Side-chain swaps in a minibinder against SepF

The target is the cell division protein SepF from a Thermoplasmata archaeon. The site of interest combines largely hydrophobic strand residues, a short stretch of helix, and loops carrying both nonpolar and charged side chains.

Target sequence: MAKSGILRRHHGAETLEEGSFLDLGAMGFEGEDSPLGSRGTVRMAEVLRYEDVGTYSKLAYQGDIVVLDYTSIANDQVAMRRMSLDLKNVSKDIGGDVAGIAKNLICITPAGVRVDRQKLRPTL

The starting design is a helical minibinder of 80 residues: SSEEERREFASLLISSLMALSEGGVEAAPQVVEAFKEFAGKNKPKFRAYARVFFQLVKMIFPDNKELIDAVEKQLKKAAS

Modelled complex:
Amino acid sequence: MAKSGILRRHHGAETLEEGSFLDLGAMGFEGEDSPLGSRGTVRMAEVLRYEDVGTYSKLAYQGDIVVLDYTSIANDQVAMRRMSLDLKNVSKDIGGDVAGIAKNLICITPAGVRVDRQKLRPTL
Amino acid sequence: SSEEERREFASLLISSLMALSEGGVEAAPQVVEAFKEFAGKNKPKFRAYARVFFQLVKMIFPDNKELIDAVEKQLKKAAS
Repeated sequence: MAKSGILRRHHGAETLEEGSFLDLGAMGFEGEDSPLGSRGTVRMAEVLRYEDVGTYSKLAYQGDIVVLDYTSIANDQVAMRRMSLDLKNVSKDIGGDVAGIAKNLICITPAGVRVDRQKLRPTL
Repeated sequence: SSEEERREFASLLISSLMALSEGGVEAAPQVVEAFKEFAGKNKPKFRAYARVFFQLVKMIFPDNKELIDAVEKQLKKAAS
């Protein structure tokens, strides 16, 4: 059935590992649209150098949630500063959000998706 | 609308992953309850969204078997 086209049409070859992408829009929802639809997929991508941020940010402009694994550059202070500045600019441009979600993982959300940083609490 | 629902799910998804990262196993009941509230009475909706969420939990926390098991147990309980 229809698959996400963006991962399969990976021309211009970035340093992305094919095994590091997860297209949640195609997962297990045969006969129905996924909760995220054919647009607004969640992309998980490995950052090998700070320039990769620009490439992956394009996906967030297109409506995807992008999860960047920056483990490879986490100990490079110059690269981390460049990445952080780039992400700050992306957040402003898109009107989405940029948030750390786990160790060495940063999420970029598209326009209209805000990350609620309040902890989930039971109502008592 | 369908578009608004997808955005709301995306926000909840990310917030839930952050909560699990910070709180570990102890956050699992609260996170699953949030998905249950999001789905309301619509069991097929809950199951579809829970499936996506659980796959991400396994991808993001692949070595945290205790967390994966706890989330799975909570999701199964909420789906029944």

Every structure and binding outcome described here is computed rather than measured. Each mutant is made from the parent, the best design so far, and compared with it. All swaps are in the binder. The first parent is the starting design, which cannot be placed reliably on SepF.

The mutant with R6Q, F35H and M59E is predicted to be about as good a binder as the parent. The swaps fall in helices 1, 2 and 3, respectively. Neither design has a dependable pose, so there are no contacts to compare, and the parent stays.

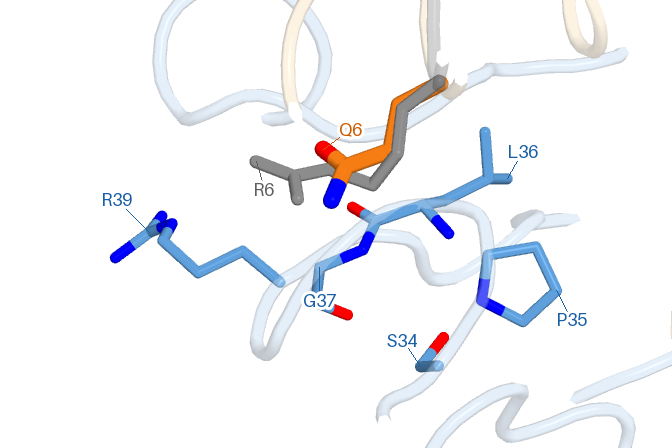
R6Q near target Pro35, Leu36 and Arg39, with the old side chain gray, the new one orange and target residues blue. In every panel, a dashed line is a polar contact in that particular model; some don't hold up in repeat predictions, and the text doesn't count them.

Per the model, binding after R7Y, L13S and L56R moves downward. Helices 1 and 3 each trade a leucine for a polar residue, which may remove useful hydrophobic surface. Placement remains uncertain, and the swaps are dropped.

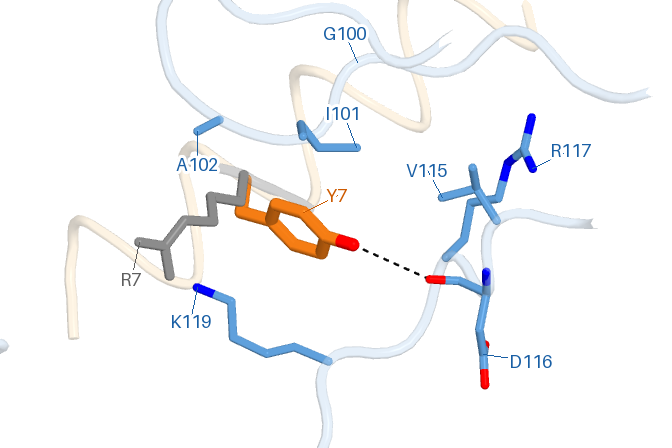
R7Y with target Ile101, Val115 and Arg117, the old binder overlaid on the new pose.

With S11L, V31L and L56D, the binder is expected to bind less tightly. Binder Leu56 again gives way to a charge, this time negative. Charge may be unwelcome there, but two other swaps and an unresolved pose leave the cause open.

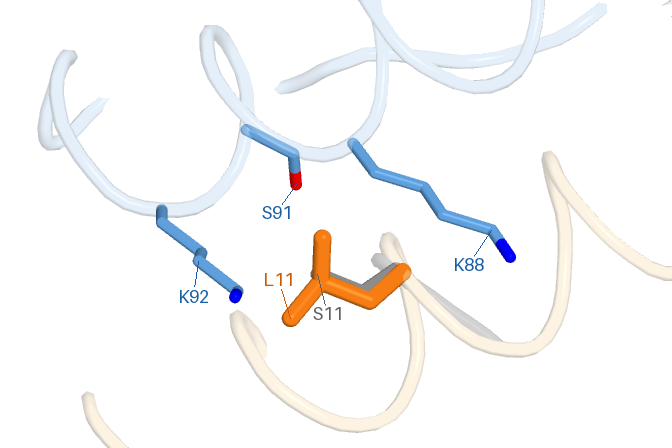
S11L with target Lys88, Ser91 and Lys92, the old binder overlaid on the new pose.

As long as S11W, Q55M and M59F are included, the binder is predicted to underperform the parent. These larger or greasier side chains on helices 1 and 3 do not settle it on the target, so added hydrophobicity alone seems insufficient.

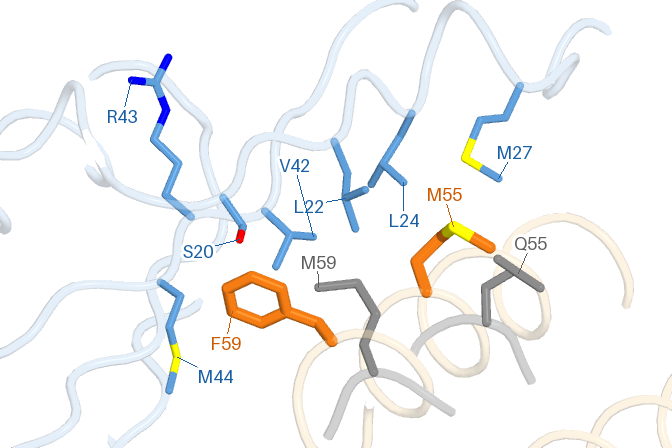
M59F and Q55M with target Leu24, Met27, Val42 and Met44.

When introduced together, F9A, I60Y and F61I impair modelled binding. Phenylalanines disappear from helix 1 and the loop after helix 3, while position 60 grows. No trustworthy contacts show which change matters.

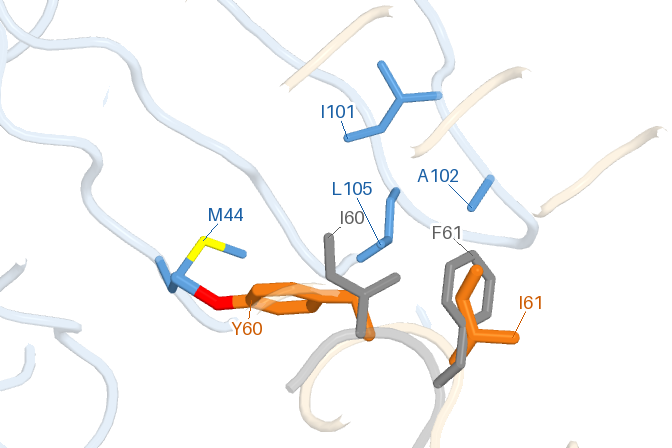
I60Y and F61I with target Met44, Ile101 and Leu105.

Carrying F9V, S21M and Y49L, the mutant is predicted to be a weaker binder than the parent. Two aromatic rings are lost, including binder Phe9 again, but the pose is too uncertain to explain the decline.

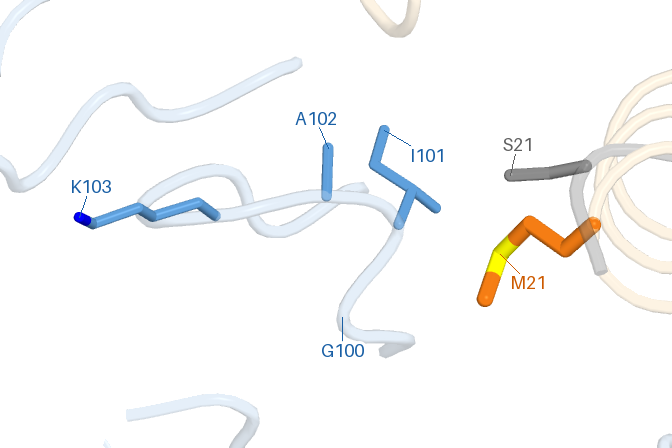
S21M with target Ile101, Ala102 and Lys103.

The mutant with R6K, S15R, Q30F and I60L is computed to be a worse binder than the parent. It mixes two conservative swaps with a new charge on helix 1 and a ring on helix 2. It also lacks a clear placement, and the starting design remains the parent.

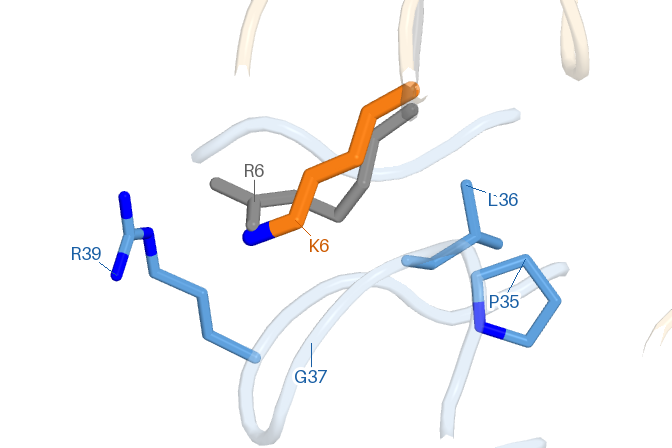
R6K with target Pro35, Leu36 and Arg39.

Predicted binding after P44R, F54Y and M59K moves upward, and a credible pose appears. All three lie in helix 3. Binder Tyr54 rests against target Leu22, and binder Lys59 against target Leu16, presumably using its hydrocarbon stem. Binder Arg44 has no lasting partner, though removing a proline may steady the helix. The three are carried forward together.

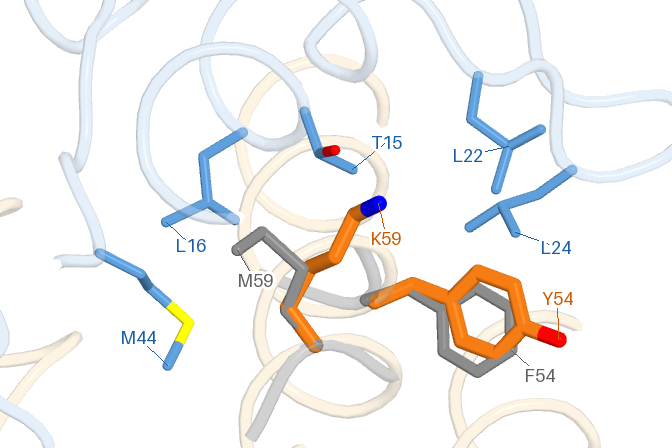
M59K and F54Y with target Leu16, Leu22 and Met44, the old binder overlaid on the new pose.

With S21N, R47L, R51V and I60V, the binder is expected to bind more tightly, and its pose shifts. On helix 3, Val51 meets target Met27 and Phe29, where the arginine lay against target Phe21 and Leu22. Binder Leu47 grazes target Leu22 and Phe29, replacing an arginine with no steady contact. Shedding two charges plausibly suits this nonpolar patch.

Binder Val60 keeps target Leu105 and exchanges Met44 and Val67 for Ile101. On helix 1, Asn21 adds target Ile101 to the serine's contact with Ala102. This mutant becomes the parent.

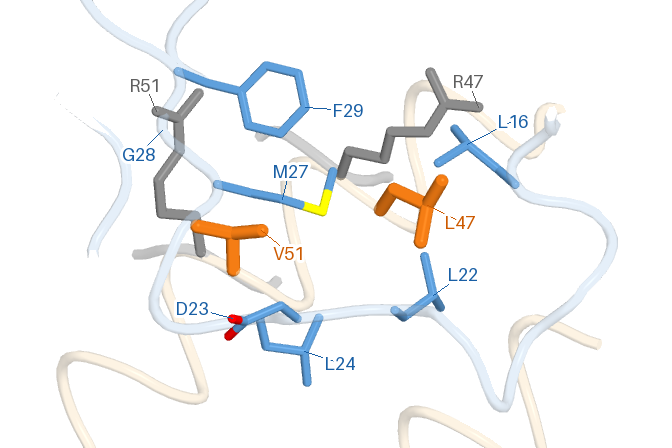
R51V and R47L with target Leu22, Met27 and Phe29.

With F9S, L12R and I14L included, the binder is predicted to fall far short of the parent, and it loses its defined pose. In the parent's helix 1, Phe9 covers target Pro35 and Leu36, Ile14 sits against target Cys107 and Val115, and Leu12 skims target Leu120. Disrupting this hydrophobic surface is a likely cause, though no swap is isolated.

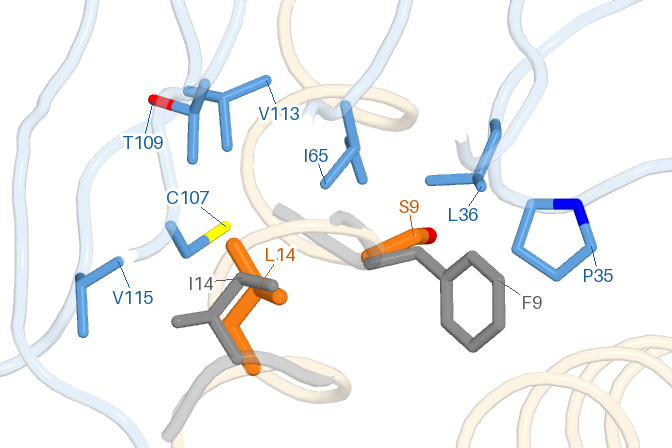
I14L and F9S with target Pro35, Leu36, Cys107 and Val115.

Introducing L13V, S16V, A34V and K43R severely impairs predicted binding. Shortening binder Leu13 removes its contact with target Leu36, which may be the main cost. Binder Val34 leans on target Leu120 more than alanine does, position 16 still only brushes it, and position 43 stays unengaged. New contacts from binder Ile14 to target Ile65 and binder Val52 to target Leu36 do not rescue the mutant.

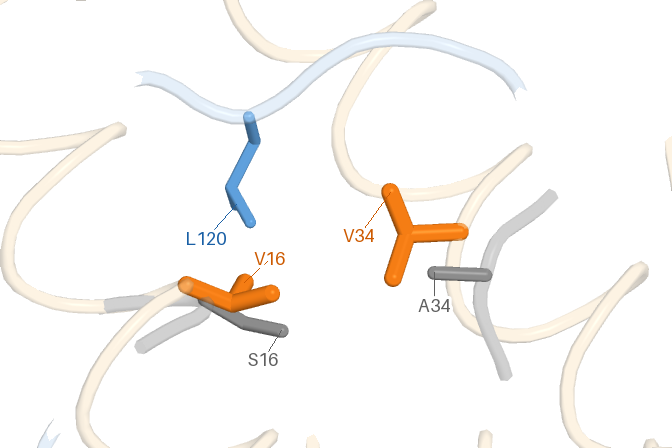
A34V and S16V with target Leu120.

Carrying R7Q, F53L and L56T, the mutant is predicted to be a far stronger binder than the parent. Gln7 on helix 1 keeps the arginine's contacts with target Gly112 and Val113 and adds a hydrogen bond to the backbone of target Ala111, a natural role for an amide beside a loop. On helix 3, Thr56 meets target Val42 as the leucine does, and position 53 stays off the interface.

Elsewhere, binder Leu12, Ile14 and Val52 gain target Lys119, Ile65 and Leu36, respectively. Binder Met18 loses target Ala99, and binder Val60 loosens from target Ile101 and Leu105. The hydrogen bond may contribute, but so may repacking within the binder. All three swaps enter the parent.

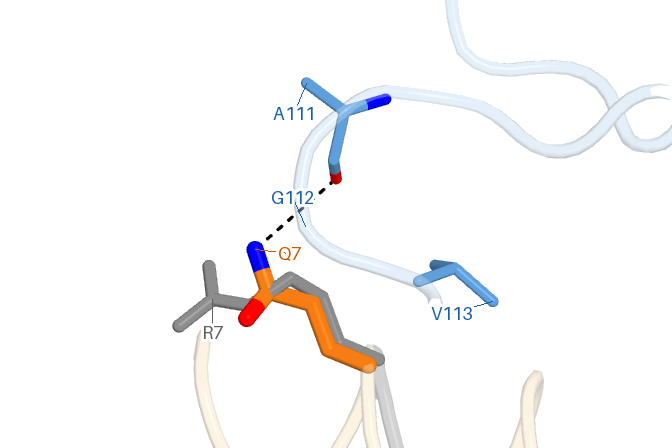
R7Q with target Ala111, Gly112 and Val113.

The mutant with K59M, K76H and A79P is modelled as about equal to the parent. Binder Met59 touches target Val42 and Met44 but lacks the lysine's hydrogen bond to the Val42 backbone. On helix 4, His76 preserves a hydrogen bond to the backbone of target Leu22 and lies against Leu16, Phe21 and Leu24, while position 79 remains marginal. Helix 3 gains target Thr15 and Leu16 but loses Leu36. The extra contacts bring no net benefit, and the parent stays.

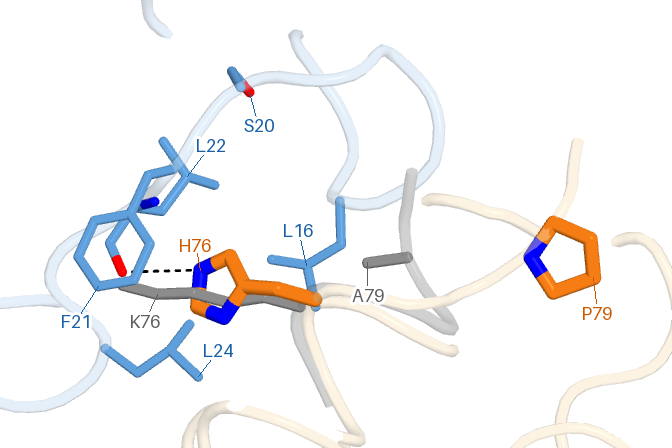
K76H and A79P with target Leu16, Phe21, Leu22 and Leu24.

Per the model, binding after F9W, N21W, R44Y and V60M moves sharply downward, and no reliable pose survives. In the parent, Phe9 fits against target Pro35 and Leu36, Asn21 against target Ala102, and Val60 just reaches the target's strands. Enlarging all three may crowd the interface. The replaced Arg44 only grazes target Ala2 and Ser4.

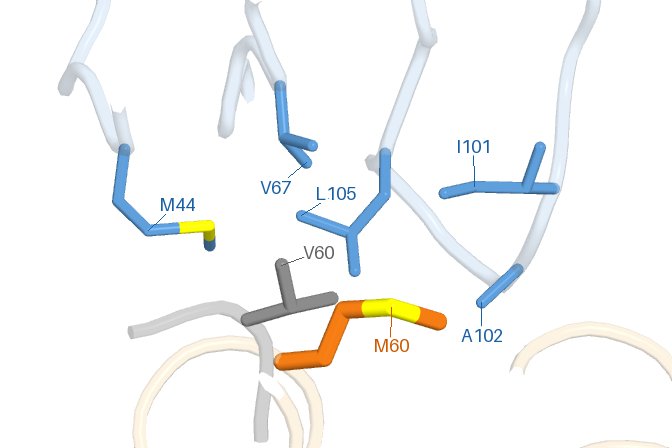
V60M with target Met44, Val67, Ile101 and Leu105.

With R44E, V60W and K76Y, the binder is expected to bind much less tightly. Placement again becomes uncertain, and with it the parent's hydrogen bond from Lys76 to target Leu22. Tryptophan may be too bulky beside target Met44, Val67, Ile101 and Leu105, although the charge reversal at binder position 44 could also matter.

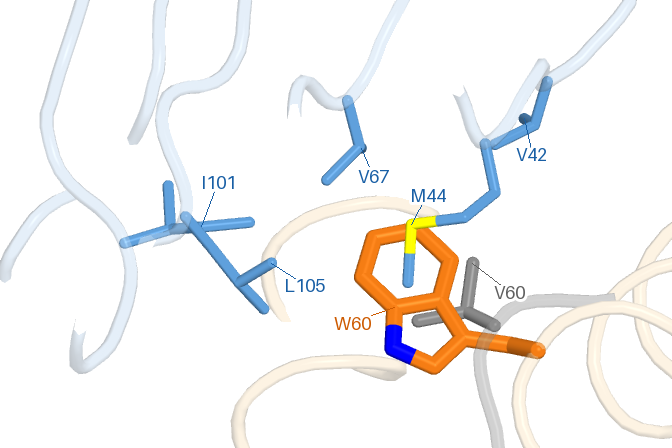
V60W with target Val42, Met44, Val67 and Ile101.

As long as it includes L13A, Y54R, K59Q and A79S, the binder is predicted to trail the parent badly. Binder Ala13 no longer reaches target Leu36, and binder Arg54 meets target Phe21 where the tyrosine covers Leu24 and Gly25. Binder Gln59 keeps target Met44 without the bond to Val42, and Ser79 on helix 4 has no steady partner. The pose shifts, breaking the bond from binder Gln7 to target Ala111. Lost packing at binder positions 13 and 54 is a plausible trigger.

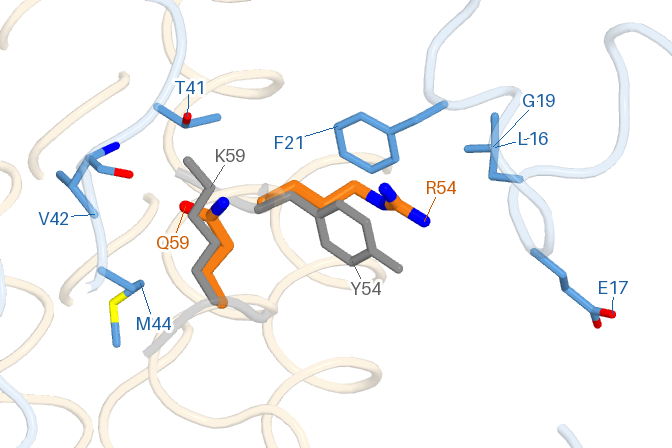
K59Q and Y54R with target Phe21, Val42 and Met44.

When introduced into the parent, R6Q, R44K, K59G and N64D have little effect on predicted binding. Binder Gln6 retains target Leu36 and adds Gly37, while binder Val52 loses Leu36. Binder Lys44 and Asp64 make no steady contact. Glycine at 59 gives up the bond to target Val42 and nearly all contact with Met44, suggesting that the lysine is dispensable here. The parent is retained.

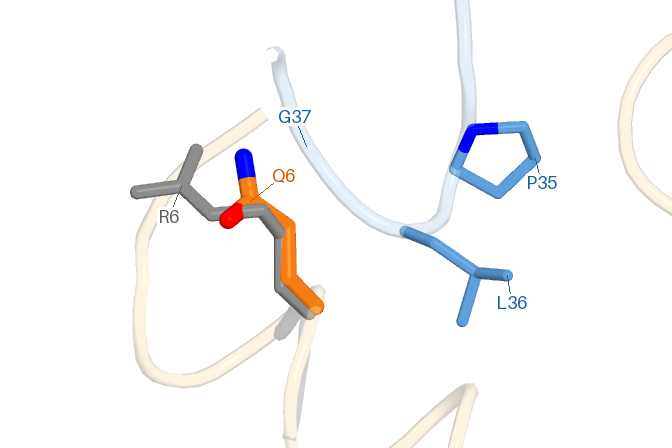
R6Q with target Pro35, Leu36 and Gly37.

Carrying A10G, Q30D and A70K, the mutant is expected to bind much like the parent. Binder position 10 loosens from target Val113, and position 30 from target Leu120, while position 70 on helix 4 stays out of contact. Both weakened contacts appear secondary. The swaps are not kept.

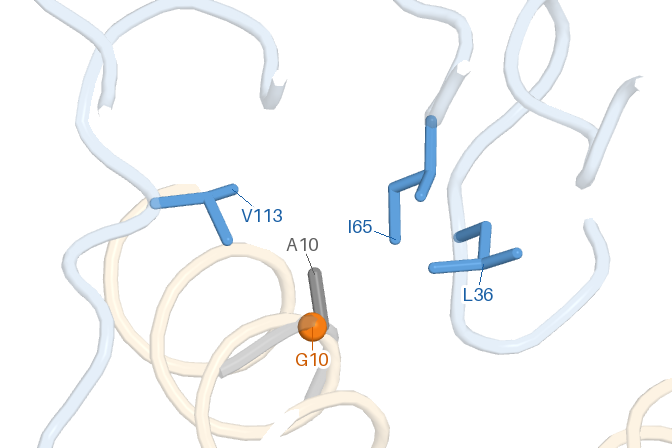
A10G with target Leu36, Ile65 and Val113.

The mutant with L12D, A19M, R44F and T56L is predicted to be a far worse binder than the parent. Binder Asp12 replaces packing against target Lys119 with a salt bridge, and binder Phe44 reaches target Phe29. Binder positions 19 and 56 keep target Leu120 and Val42, respectively. Other contacts rearrange, with binder Met18 leaving target Arg117 for Ala99 and Leu120, and binder Val52 losing target Leu36. These mixed changes do not clearly explain the drop, though the salt bridge may not repay the cost of stripping water from aspartate.

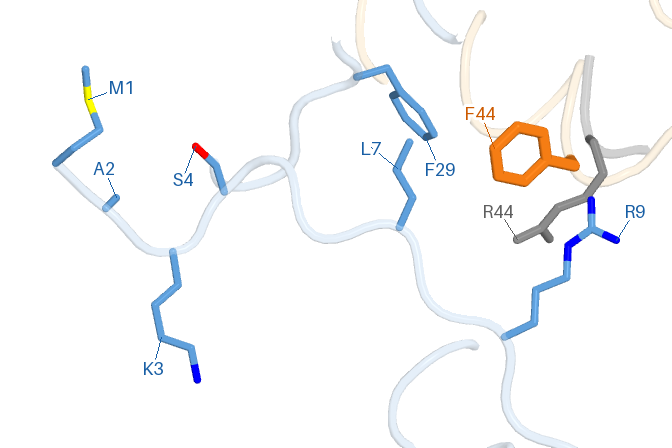
R44F with target Ala2, Ser4 and Phe29.

The best design carries R7Q, S21N, P44R, R47L, R51V, F53L, F54Y, L56T, M59K and I60V. It has a confidently modelled interface and is predicted to bind far better than the start.

Final sequence: SSEEERQEFASLLISSLMALNEGGVEAAPQVVEAFKEFAGKNKRKFLAYAVVLYQTVKKVFPDNKELIDAVEKQLKKAAS

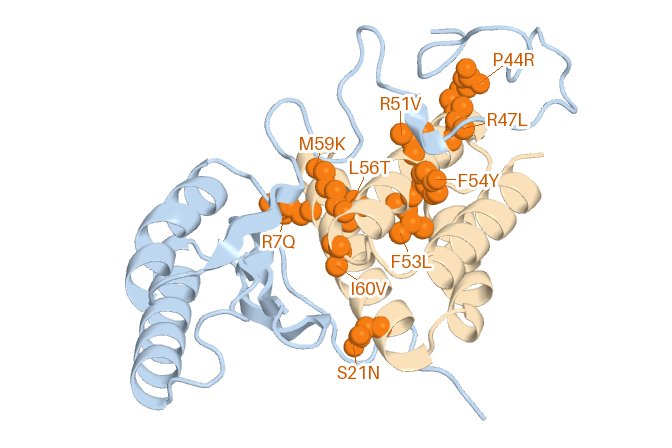
The final complex, with SepF pale blue, the binder pale orange and side chains that differ from the start as orange spheres.

The predictions favor a mostly hydrophobic interface carried by binder helices 1 and 3. On helix 1, Phe9 and Leu13 cover target Leu36, Ile14 meets target Ile65, Cys107, Thr109 and Val115, and Met18 reaches target Ile101. Neutral polar side chains complement them: binder Gln7, Ser11 and Ser15 hydrogen-bond to the target backbone at Ala111, Arg114 and Asp116. Binder Glu22 pairs with target Arg121.

On helix 3, the favored residues are nonpolar Leu47 and Val51 at the target's Met27 and Phe29 patch, aromatic Tyr54 and hydrogen-bonding Gln55 at target Leu24, and compact Thr56 and Val60 facing the strands. Binder positions 6 and 59 appear tolerant.

Because the swaps come in groups, individual preferences remain inferences. The predictions disfavor mutants that replace binder Phe9, shorten Leu13, put bulk at 11 or 60, or put charge at 12 or 56. They favor preserving this fit over simply adding contacts or larger side chains.